User: How does a nanobody grip a mostly helical surface where aromatic and aliphatic side chains lie among arginines and lysines? My target is the RNase III domain of putative ribonuclease 3 from Frog virus 3.

Target: AKSVKDKYIPVIVGRRDLWNKVFTPKSVNPDDNYEALEIVGDGVASYFFPSYFLKRFPQLNSPKGVKTVARLKIYYGSKKSFSSIADSLGFWKFIRSGPVPVNPSTRESLLEDTFEAFLGAVCMAVD

Starting nanobody: QVQLVESGGGLVQPGGSLRLSCAASRSTLSGSELGWYRQAPGKERESVASHFGESVTVYADSVKGRFTISRDNAKNTVYLQMNSLKPEDTAVYYCTTHHPFGGLESWGQGTQVTVSS

Folding the sequences together gives this model.
């Protein structure tokens, strides 16, 4: 079965306008960056994670599973989770660098924002 | 790339217990789903137990109440405590890591569990 990256990264690569925005922080280009896509992506994530877990774990699609799905949604909606997923997808190497040096906290924030922007871009590209 | 090594399998009588271990190296388990899967001869691999974050667990209905997944981040190790074992639990057990969006997925080589008189 194909992973999310196998399905959706090629879609975004084919849309250069979206690809460039996804990987452009505000610090690099305040007039054309990932912030608007990030707003869309936050909503997409709120839909995606519960849907993914109900598909992957059908036993959770019952009243007994509601608490578990809610806990999974909270966990995967966190900054740490978003940044970790983005890192595993290899996004760090594409994020345009600004003039400010990067520390671990800044790196985490950039990865989180880029992940949300990626989700927003996917939504815009396929919707 | 993370390396995973399972251990703790063996032959056990029905009603017995085993504890499987999965040691990870070359990378931390932080930020990953941790899971145990099993494959019996002639059957497809199936999810047995999954562990997310600090405390969220999901079990296959066939093992719920009998099996417990846990992790020890200091030892970079994942465990599966298997109680009240039945012959239908006979399988090769694999531990795995991955992310929902298709990050690296790693599998160990497996450890045999045989439940038989």
């Amino acid at each position: 079965a194909k992973s999310v990256k196998d399905k959706y990264i090629p879609v975004i690569v084919g849309r250069r306008d979206l690809w460039n925005k996804v990987f452009t922080p505000k610090s690099v280009n305040p007039d054309d960056n990932y912030e608007a896509l990030e707003i869309v992506g936050d909503g997409v994530a709120s839909y995606f994670f519960p849907s993914y877990f109900l598909k992957r774990f059908p036993q959770l699609n019952s009243p007994k599973g509601v608490k578990t799905v809610a806990r999974l949604k909270i966990y995967y909606g966190s900054k740490k989770s978003f940044s970790s997923i983005a890192d595993s997808l290899g996004f760090w190497k594409f994020i345009r660098s600004g003039p400010v040096p990067v520390n671990p906290s800044t790196r985490e924030s950039l990865l989180e924002d880029t992940f949300e922007a990626f989700l927003g871009a996917v939504c815009m590209a396929v919707d | 790339q993370v390396q995973l090594v399972e251990s703790g399998g063996g032959l056990v009588q029905p009603g017995g217990s085993l504890r499987l271990s999965c040691a990870a190296s070359r990378s931390t388990l932080s930020g990953s789903e941790l899971g145990w899967y099993r494959q019996a001869p002639g059957k497809e691999r199936e999810s047995v137990a999954s562990h997310f974050g600090e405390s969220v667990t999901v079990y296959a209905d066939s093992v719920k109440g009998r099996f417990t997944i846990s992790r020890d981040n200091a030892k970079n190790t994942v465990y599966l405590q298997m109680n009240s074992l039945k012959p239908e639990d006979t399988a090769v057990y694999y531990c795995t890591t991955h992310h929902p969006f298709g990050g690296l997925e790693s599998w160990g080589q497996g450890t045999q569990v045989t439940v038989s008189s």

Model: It has to cover the greasy groups without stranding the charged ones away from water or a partner. Every structure and binding effect here is computed, not measured. Numbering is sequential along each chain, with no antibody scheme, and the parent is the best design so far.

User: Does replacing the binder's tyrosine 59 and glycine 103, with histidine and serine respectively, gain or lose affinity?

Model: Neither; predicted affinity is about unchanged, so the parent stays. In CDR2, position 59 keeps its backbone hydrogen bond to target Gln59, which plausibly needs no tyrosine ring. In CDR3, position 103 merely trades a glancing contact with target Ser88 for one with Lys5.

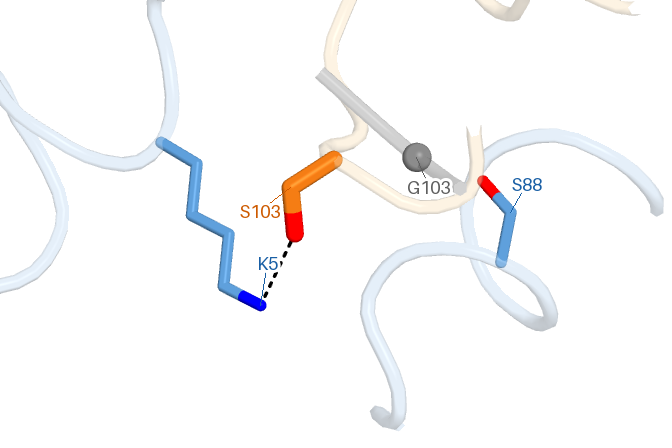
Glycine 103 to serine near target Lys5 and Ser88, with the old residue gray, the new orange and the target blue. Each close-up shows one of several predicted models, with close polar atoms joined by dashes; the text goes by what most predictions agree on, which may be fewer bonds.

User: Do valine 56 to isoleucine and valine 58 to isoleucine leave binding better or worse?

Model: Better, by prediction, and this mutant becomes the parent. Each CDR2 side chain grows by one carbon. Ile56 keeps target Arg71 and Leu72 and reaches Tyr75, while Ile58 keeps target Phe57 and Leu60 and reaches Thr68. Fuller packing probably helps, though either replacement could be responsible.

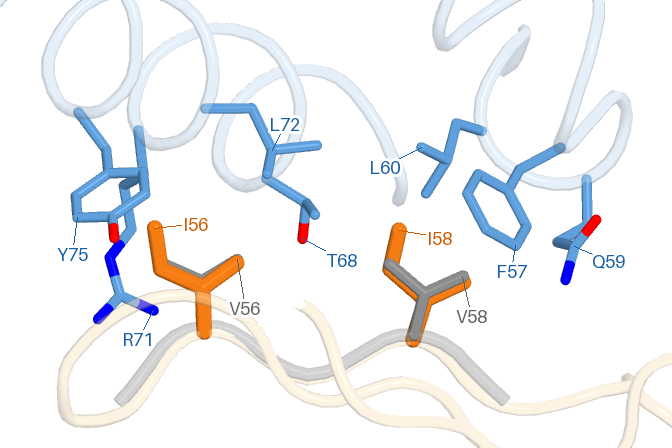
Valines 56 and 58 to isoleucine, with target Phe57, Leu60, Thr68, Arg71, Leu72 and Tyr75.

User: Is isoleucine 58 to tryptophan expected to increase affinity?

Model: No; a decrease is expected. The indole lies against target Gln59 and Leu60, giving up Phe57 and Thr68. Polar contacts appear elsewhere, but binder Ser50, Phe52 and Ser55 lose target Phe57, Tyr76 and Arg71, respectively. The bulky ring seems to displace CDR2.

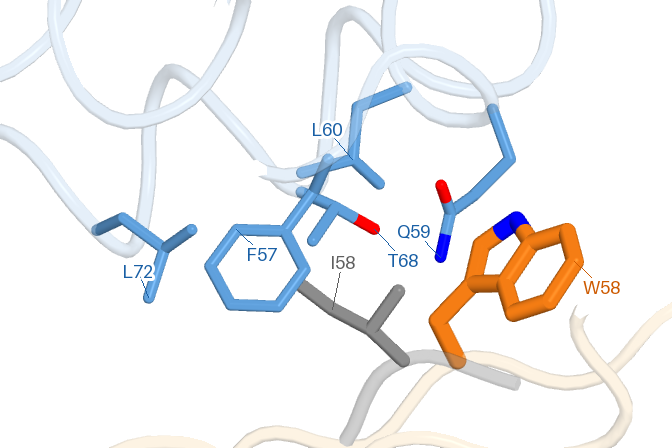
Isoleucine 58 to tryptophan, with target Phe57, Gln59, Leu60 and Thr68.

User: My colleague thinks serine 55 to isoleucine with isoleucine 58 to leucine binds more poorly. Is that true?

Model: Yes, predicted binding is far poorer. In the parent, Ser55 hydrogen-bonds to target Arg71, and Ile58 rests against target Phe57, Leu60 and Thr68. The mutant cannot be placed reliably, so its contacts offer no explanation.

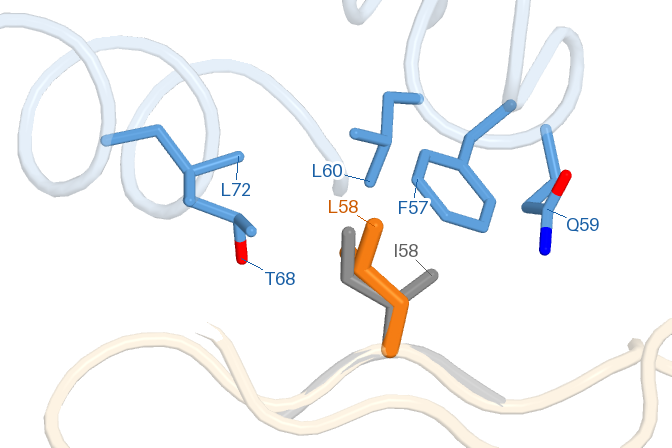
Isoleucine 58 to leucine, laid onto the parent's pose beside target Phe57, Leu60 and Thr68.

User: Is phenylalanine 52 to alanine likely to harm binding?

Model: Yes, harm is predicted. This CDR2 ring nestles among target Phe53, Phe57, Leu72 and Tyr76, whereas alanine reaches only Tyr76. Binder Ile58 also loses target Thr68. A methyl group presumably leaves this hydrophobic patch underfilled.

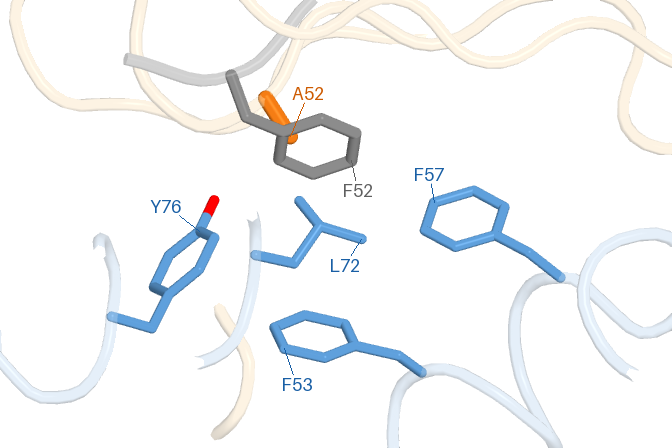
Phenylalanine 52 to alanine, with target Phe53, Phe57, Leu72 and Tyr76.

User: Does isoleucine 58 to valine make the binder less effective?

Model: No; it is modelled as about equally effective, and the parent keeps Ile58. Valine retains target Phe57 and Leu60 but misses Thr68. That contact therefore looks dispensable, suggesting that binder Ile56 supplies most of the earlier gain.

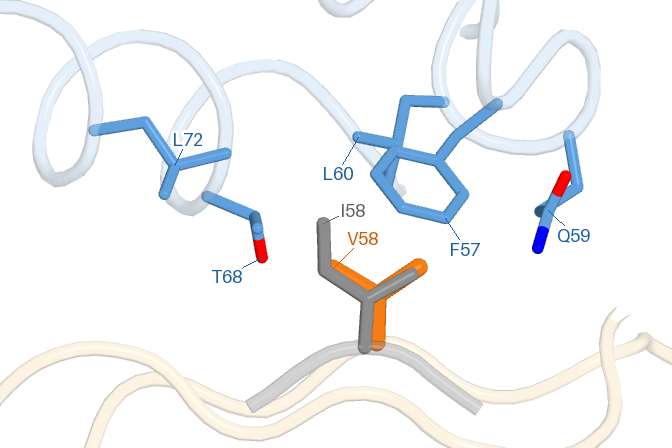
Isoleucine 58 to valine, with target Phe57, Leu60 and Thr68.

User: Does isoleucine 58 to tyrosine with phenylalanine 101 to arginine gain or lose affinity?

Model: It loses a great deal of predicted affinity, and no trustworthy pose emerges. In the parent's CDR3, Phe101 occupies a pocket of target Val4, Phe48, Phe49, Ile85, Leu89, Phe115 and Leu119. Burying a charge there is probably costly, but tyrosine might also crowd CDR2.

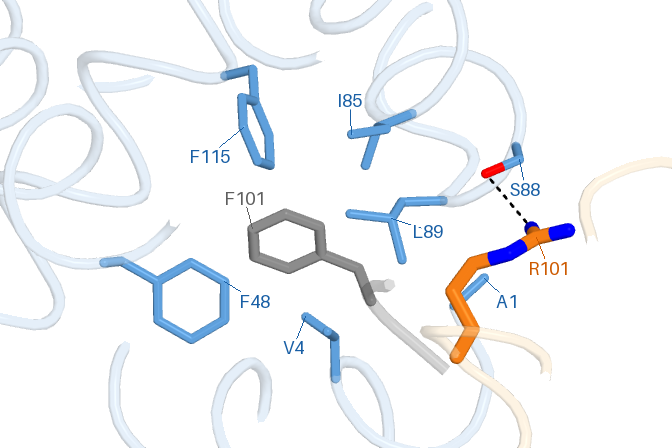
Phenylalanine 101 to arginine, with target Val4, Phe48, Ile85, Leu89 and Phe115.

User: Is binding better or worse with isoleucine 56 to valine and histidine 99 to arginine?

Model: Worse, as computed. Val56 keeps target Arg71 and Leu72 but loses Tyr75. In CDR3, His99 grazes target Ser84 and Ser88, while arginine finds no lasting partner. This fits a preference for isoleucine at 56, although arginine may share the blame.

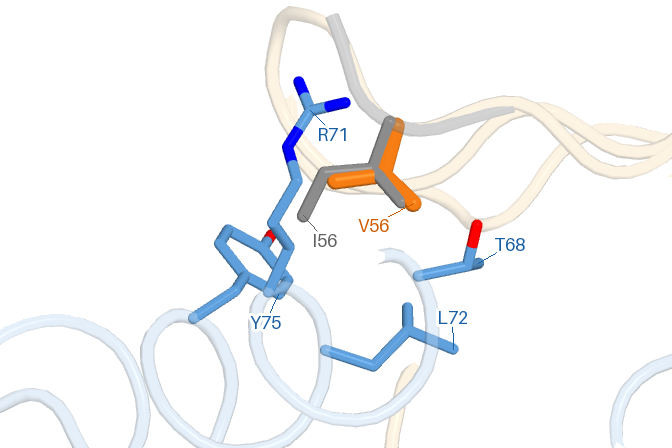
Isoleucine 56 to valine, with target Arg71, Leu72 and Tyr75.

User: Should isoleucine 58 to methionine with tyrosine 59 to isoleucine increase affinity?

Model: No; a decrease is expected. Met58 keeps target Phe57 and Leu60 and swaps Thr68 for Gln59. Binder position 59 loses its backbone hydrogen bond to target Gln59, and binder Ser50 leaves target Phe57. Together the replacements may shift this strand.

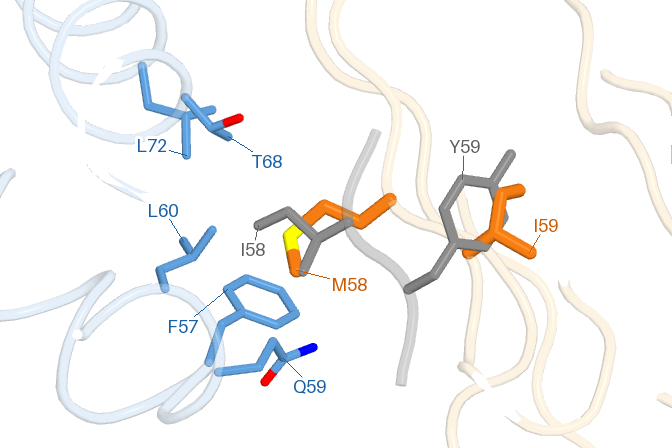
Isoleucine 58 to methionine and tyrosine 59 to isoleucine, with target Phe57, Gln59 and Leu60.

User: Does proline 100 to threonine weaken binding, as my colleague suspects?

Model: No, predicted binding is comparable, and proline stays. Both residues sit against target Tyr52 and Tyr76 from CDR3. Threonine adds a hydrogen bond to Tyr76, which perhaps only repays the cost of taking its hydroxyl out of water.

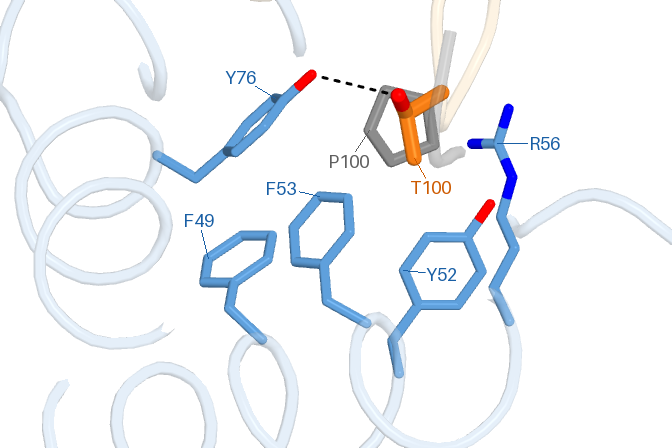
Proline 100 to threonine, with target Tyr52 and Tyr76.

User: Is phenylalanine 52 to aspartate with histidine 99 to phenylalanine likely to be harmful?

Model: Yes, very harmful by prediction, with no dependable pose. Aspartate removes the ring from the patch around target Phe53 and Phe57 and brings a charge instead. That is a plausible cause, but replacing the binder's lightly engaged His99 could contribute.

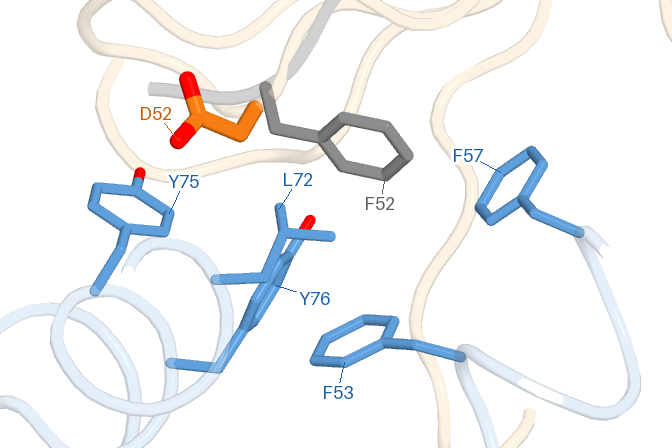
Phenylalanine 52 to aspartate, with target Phe53, Phe57, Leu72 and Tyr76.

User: Do serine 50 to valine and phenylalanine 101 to leucine render the binder less effective?

Model: Yes, less effective in the model. Position 50 in CDR2 still meets target Phe57, and framework Tyr37 gains a hydrogen bond to target Arg56. Leu101, however, loses target Phe49, Leu89 and Leu119. It may underfill the pocket, though its effect is not isolated.

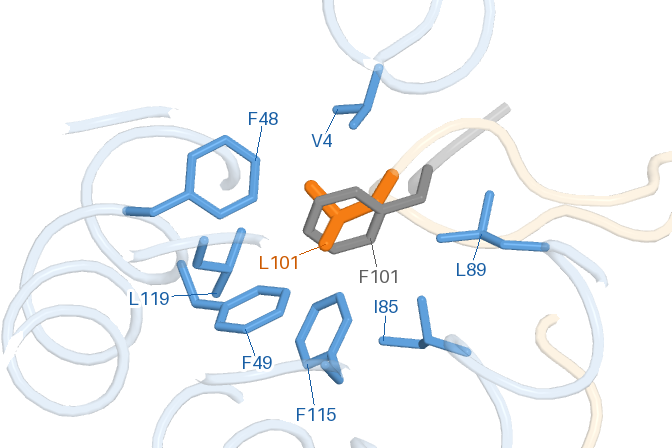
Phenylalanine 101 to leucine, with target Phe48, Phe49, Leu89, Phe115 and Leu119.

User: Does threonine 28 to valine with glutamate 54 to glycine gain or lose affinity?

Model: It gains predicted affinity and becomes the parent. Neither old residue holds the target steadily, nor does Val28 in CDR1, and Gly54 in CDR2 only brushes target Arg71 and Tyr75. Elsewhere, binder Leu29 meets target Ser88, while the binder's Gly31 backbone and Tyr37 hydrogen-bond to target Tyr76 and Arg56, respectively. Binder Ser55 and Ile58 release target Arg71 and Thr68. The loops may resettle, but neither replacement can be credited alone.

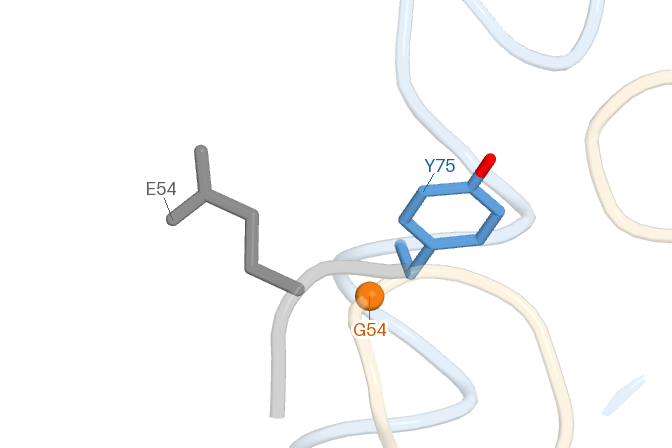
Glutamate 54 to glycine, with target Tyr75.

User: Does leucine 29 to isoleucine leave binding better or worse?

Model: Neither; modelled binding is about equal, so leucine stays. This CDR1 position keeps target Ser88 and loses Ser84, suggesting that its exact branching matters little against these small polar residues.

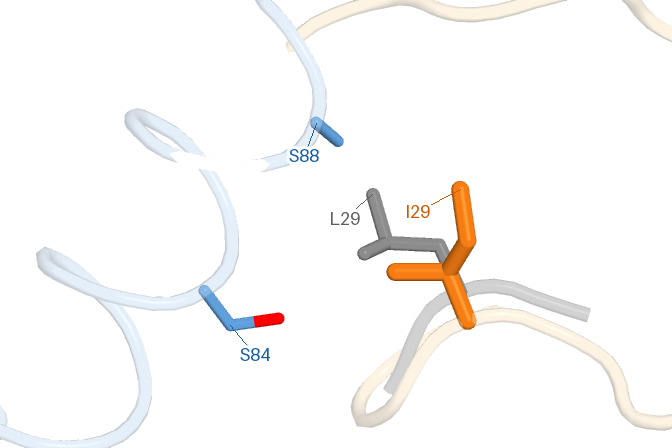
Leucine 29 to isoleucine, with target Ser84 and Ser88.

User: Is glycine 102 to leucine expected to increase affinity?

Model: Yes, an increase is expected, making this mutant the parent. Glycine only skims target Ser3, whereas leucine lies against target Ile85 and Leu89. It probably extends the hydrophobic surface that CDR3 buries beside binder Phe101.

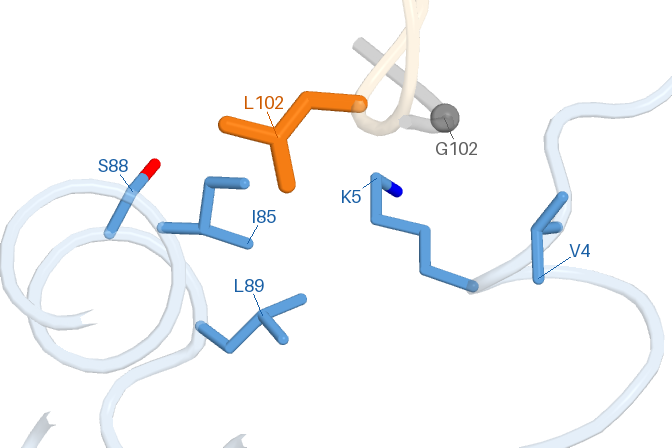
Glycine 102 to leucine, with target Ile85, Ser88 and Leu89.

User: My colleague expects poorer binding from isoleucine 56 to tryptophan with phenylalanine 101 to valine. Do you agree?

Model: Yes, predicted binding is poorer. Trp56 reaches only target Arg71 and Leu72, as isoleucine now does. Val101 gains a backbone-to-backbone hydrogen bond with target Val4 but loses Phe48 and Leu119. Binder Phe52 also loses target Leu72, and binder Pro100 loses target Phe49 and Phe53. A less filled pocket, a crowded CDR2 or both could be responsible.

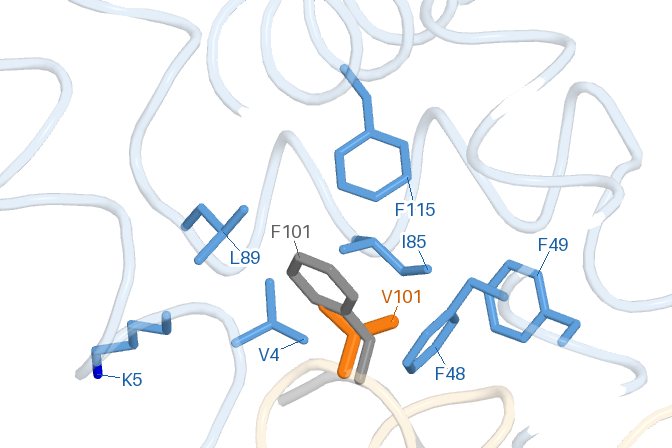
Phenylalanine 101 to valine, with target Val4, Phe48, Phe49, Ile85 and Phe115.

User: Which design is best overall?

Model: The one combining threonine 28 to valine, glutamate 54 to glycine, valines 56 and 58 to isoleucine, and glycine 102 to leucine. It is predicted to bind far better than the start, with a confidently modelled interface.

Final nanobody: QVQLVESGGGLVQPGGSLRLSCAASRSVLSGSELGWYRQAPGKERESVASHFGGSITIYADSVKGRFTISRDNAKNTVYLQMNSLKPEDTAVYYCTTHHPFLGLESWGQGTQVTVSS

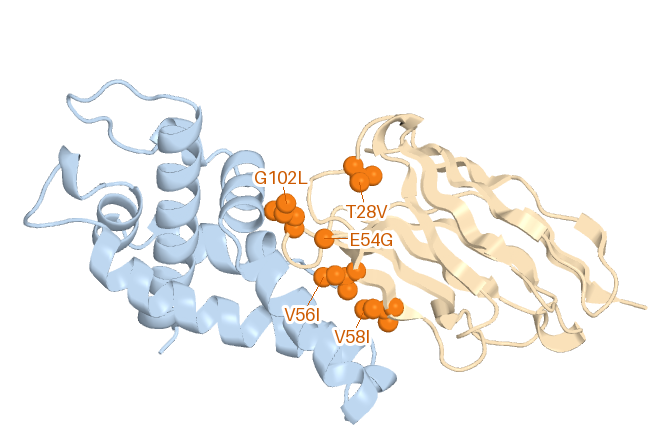
The final complex, with the target pale blue, the binder pale orange and side chains differing from the start as orange spheres.

User: What does this target want from a binder?

Model: The predictions favor two aromatic anchors: binder Phe52 against target Phe53, Phe57, Leu72 and Tyr76, and binder Phe101 in the pocket around target Phe48, Phe49 and Phe115. Aliphatic side chains support them, with isoleucine at 56, isoleucine or valine at 58, and leucine at 102. Polar contacts border this core, including binder Glu33's salt bridge with target Arg56 and backbone hydrogen bonds to target Gln59 and Tyr76.

The binder tolerates the modest replacements tried at 29, 100 and 103, and histidine at 59. The predictions argue against stripping the ring from 52 or putting tryptophan at 58. Less certainly, because the evidence comes from paired replacements, they also disfavor shrinking 101, charging either anchor, or using leucine, methionine or tyrosine at 58.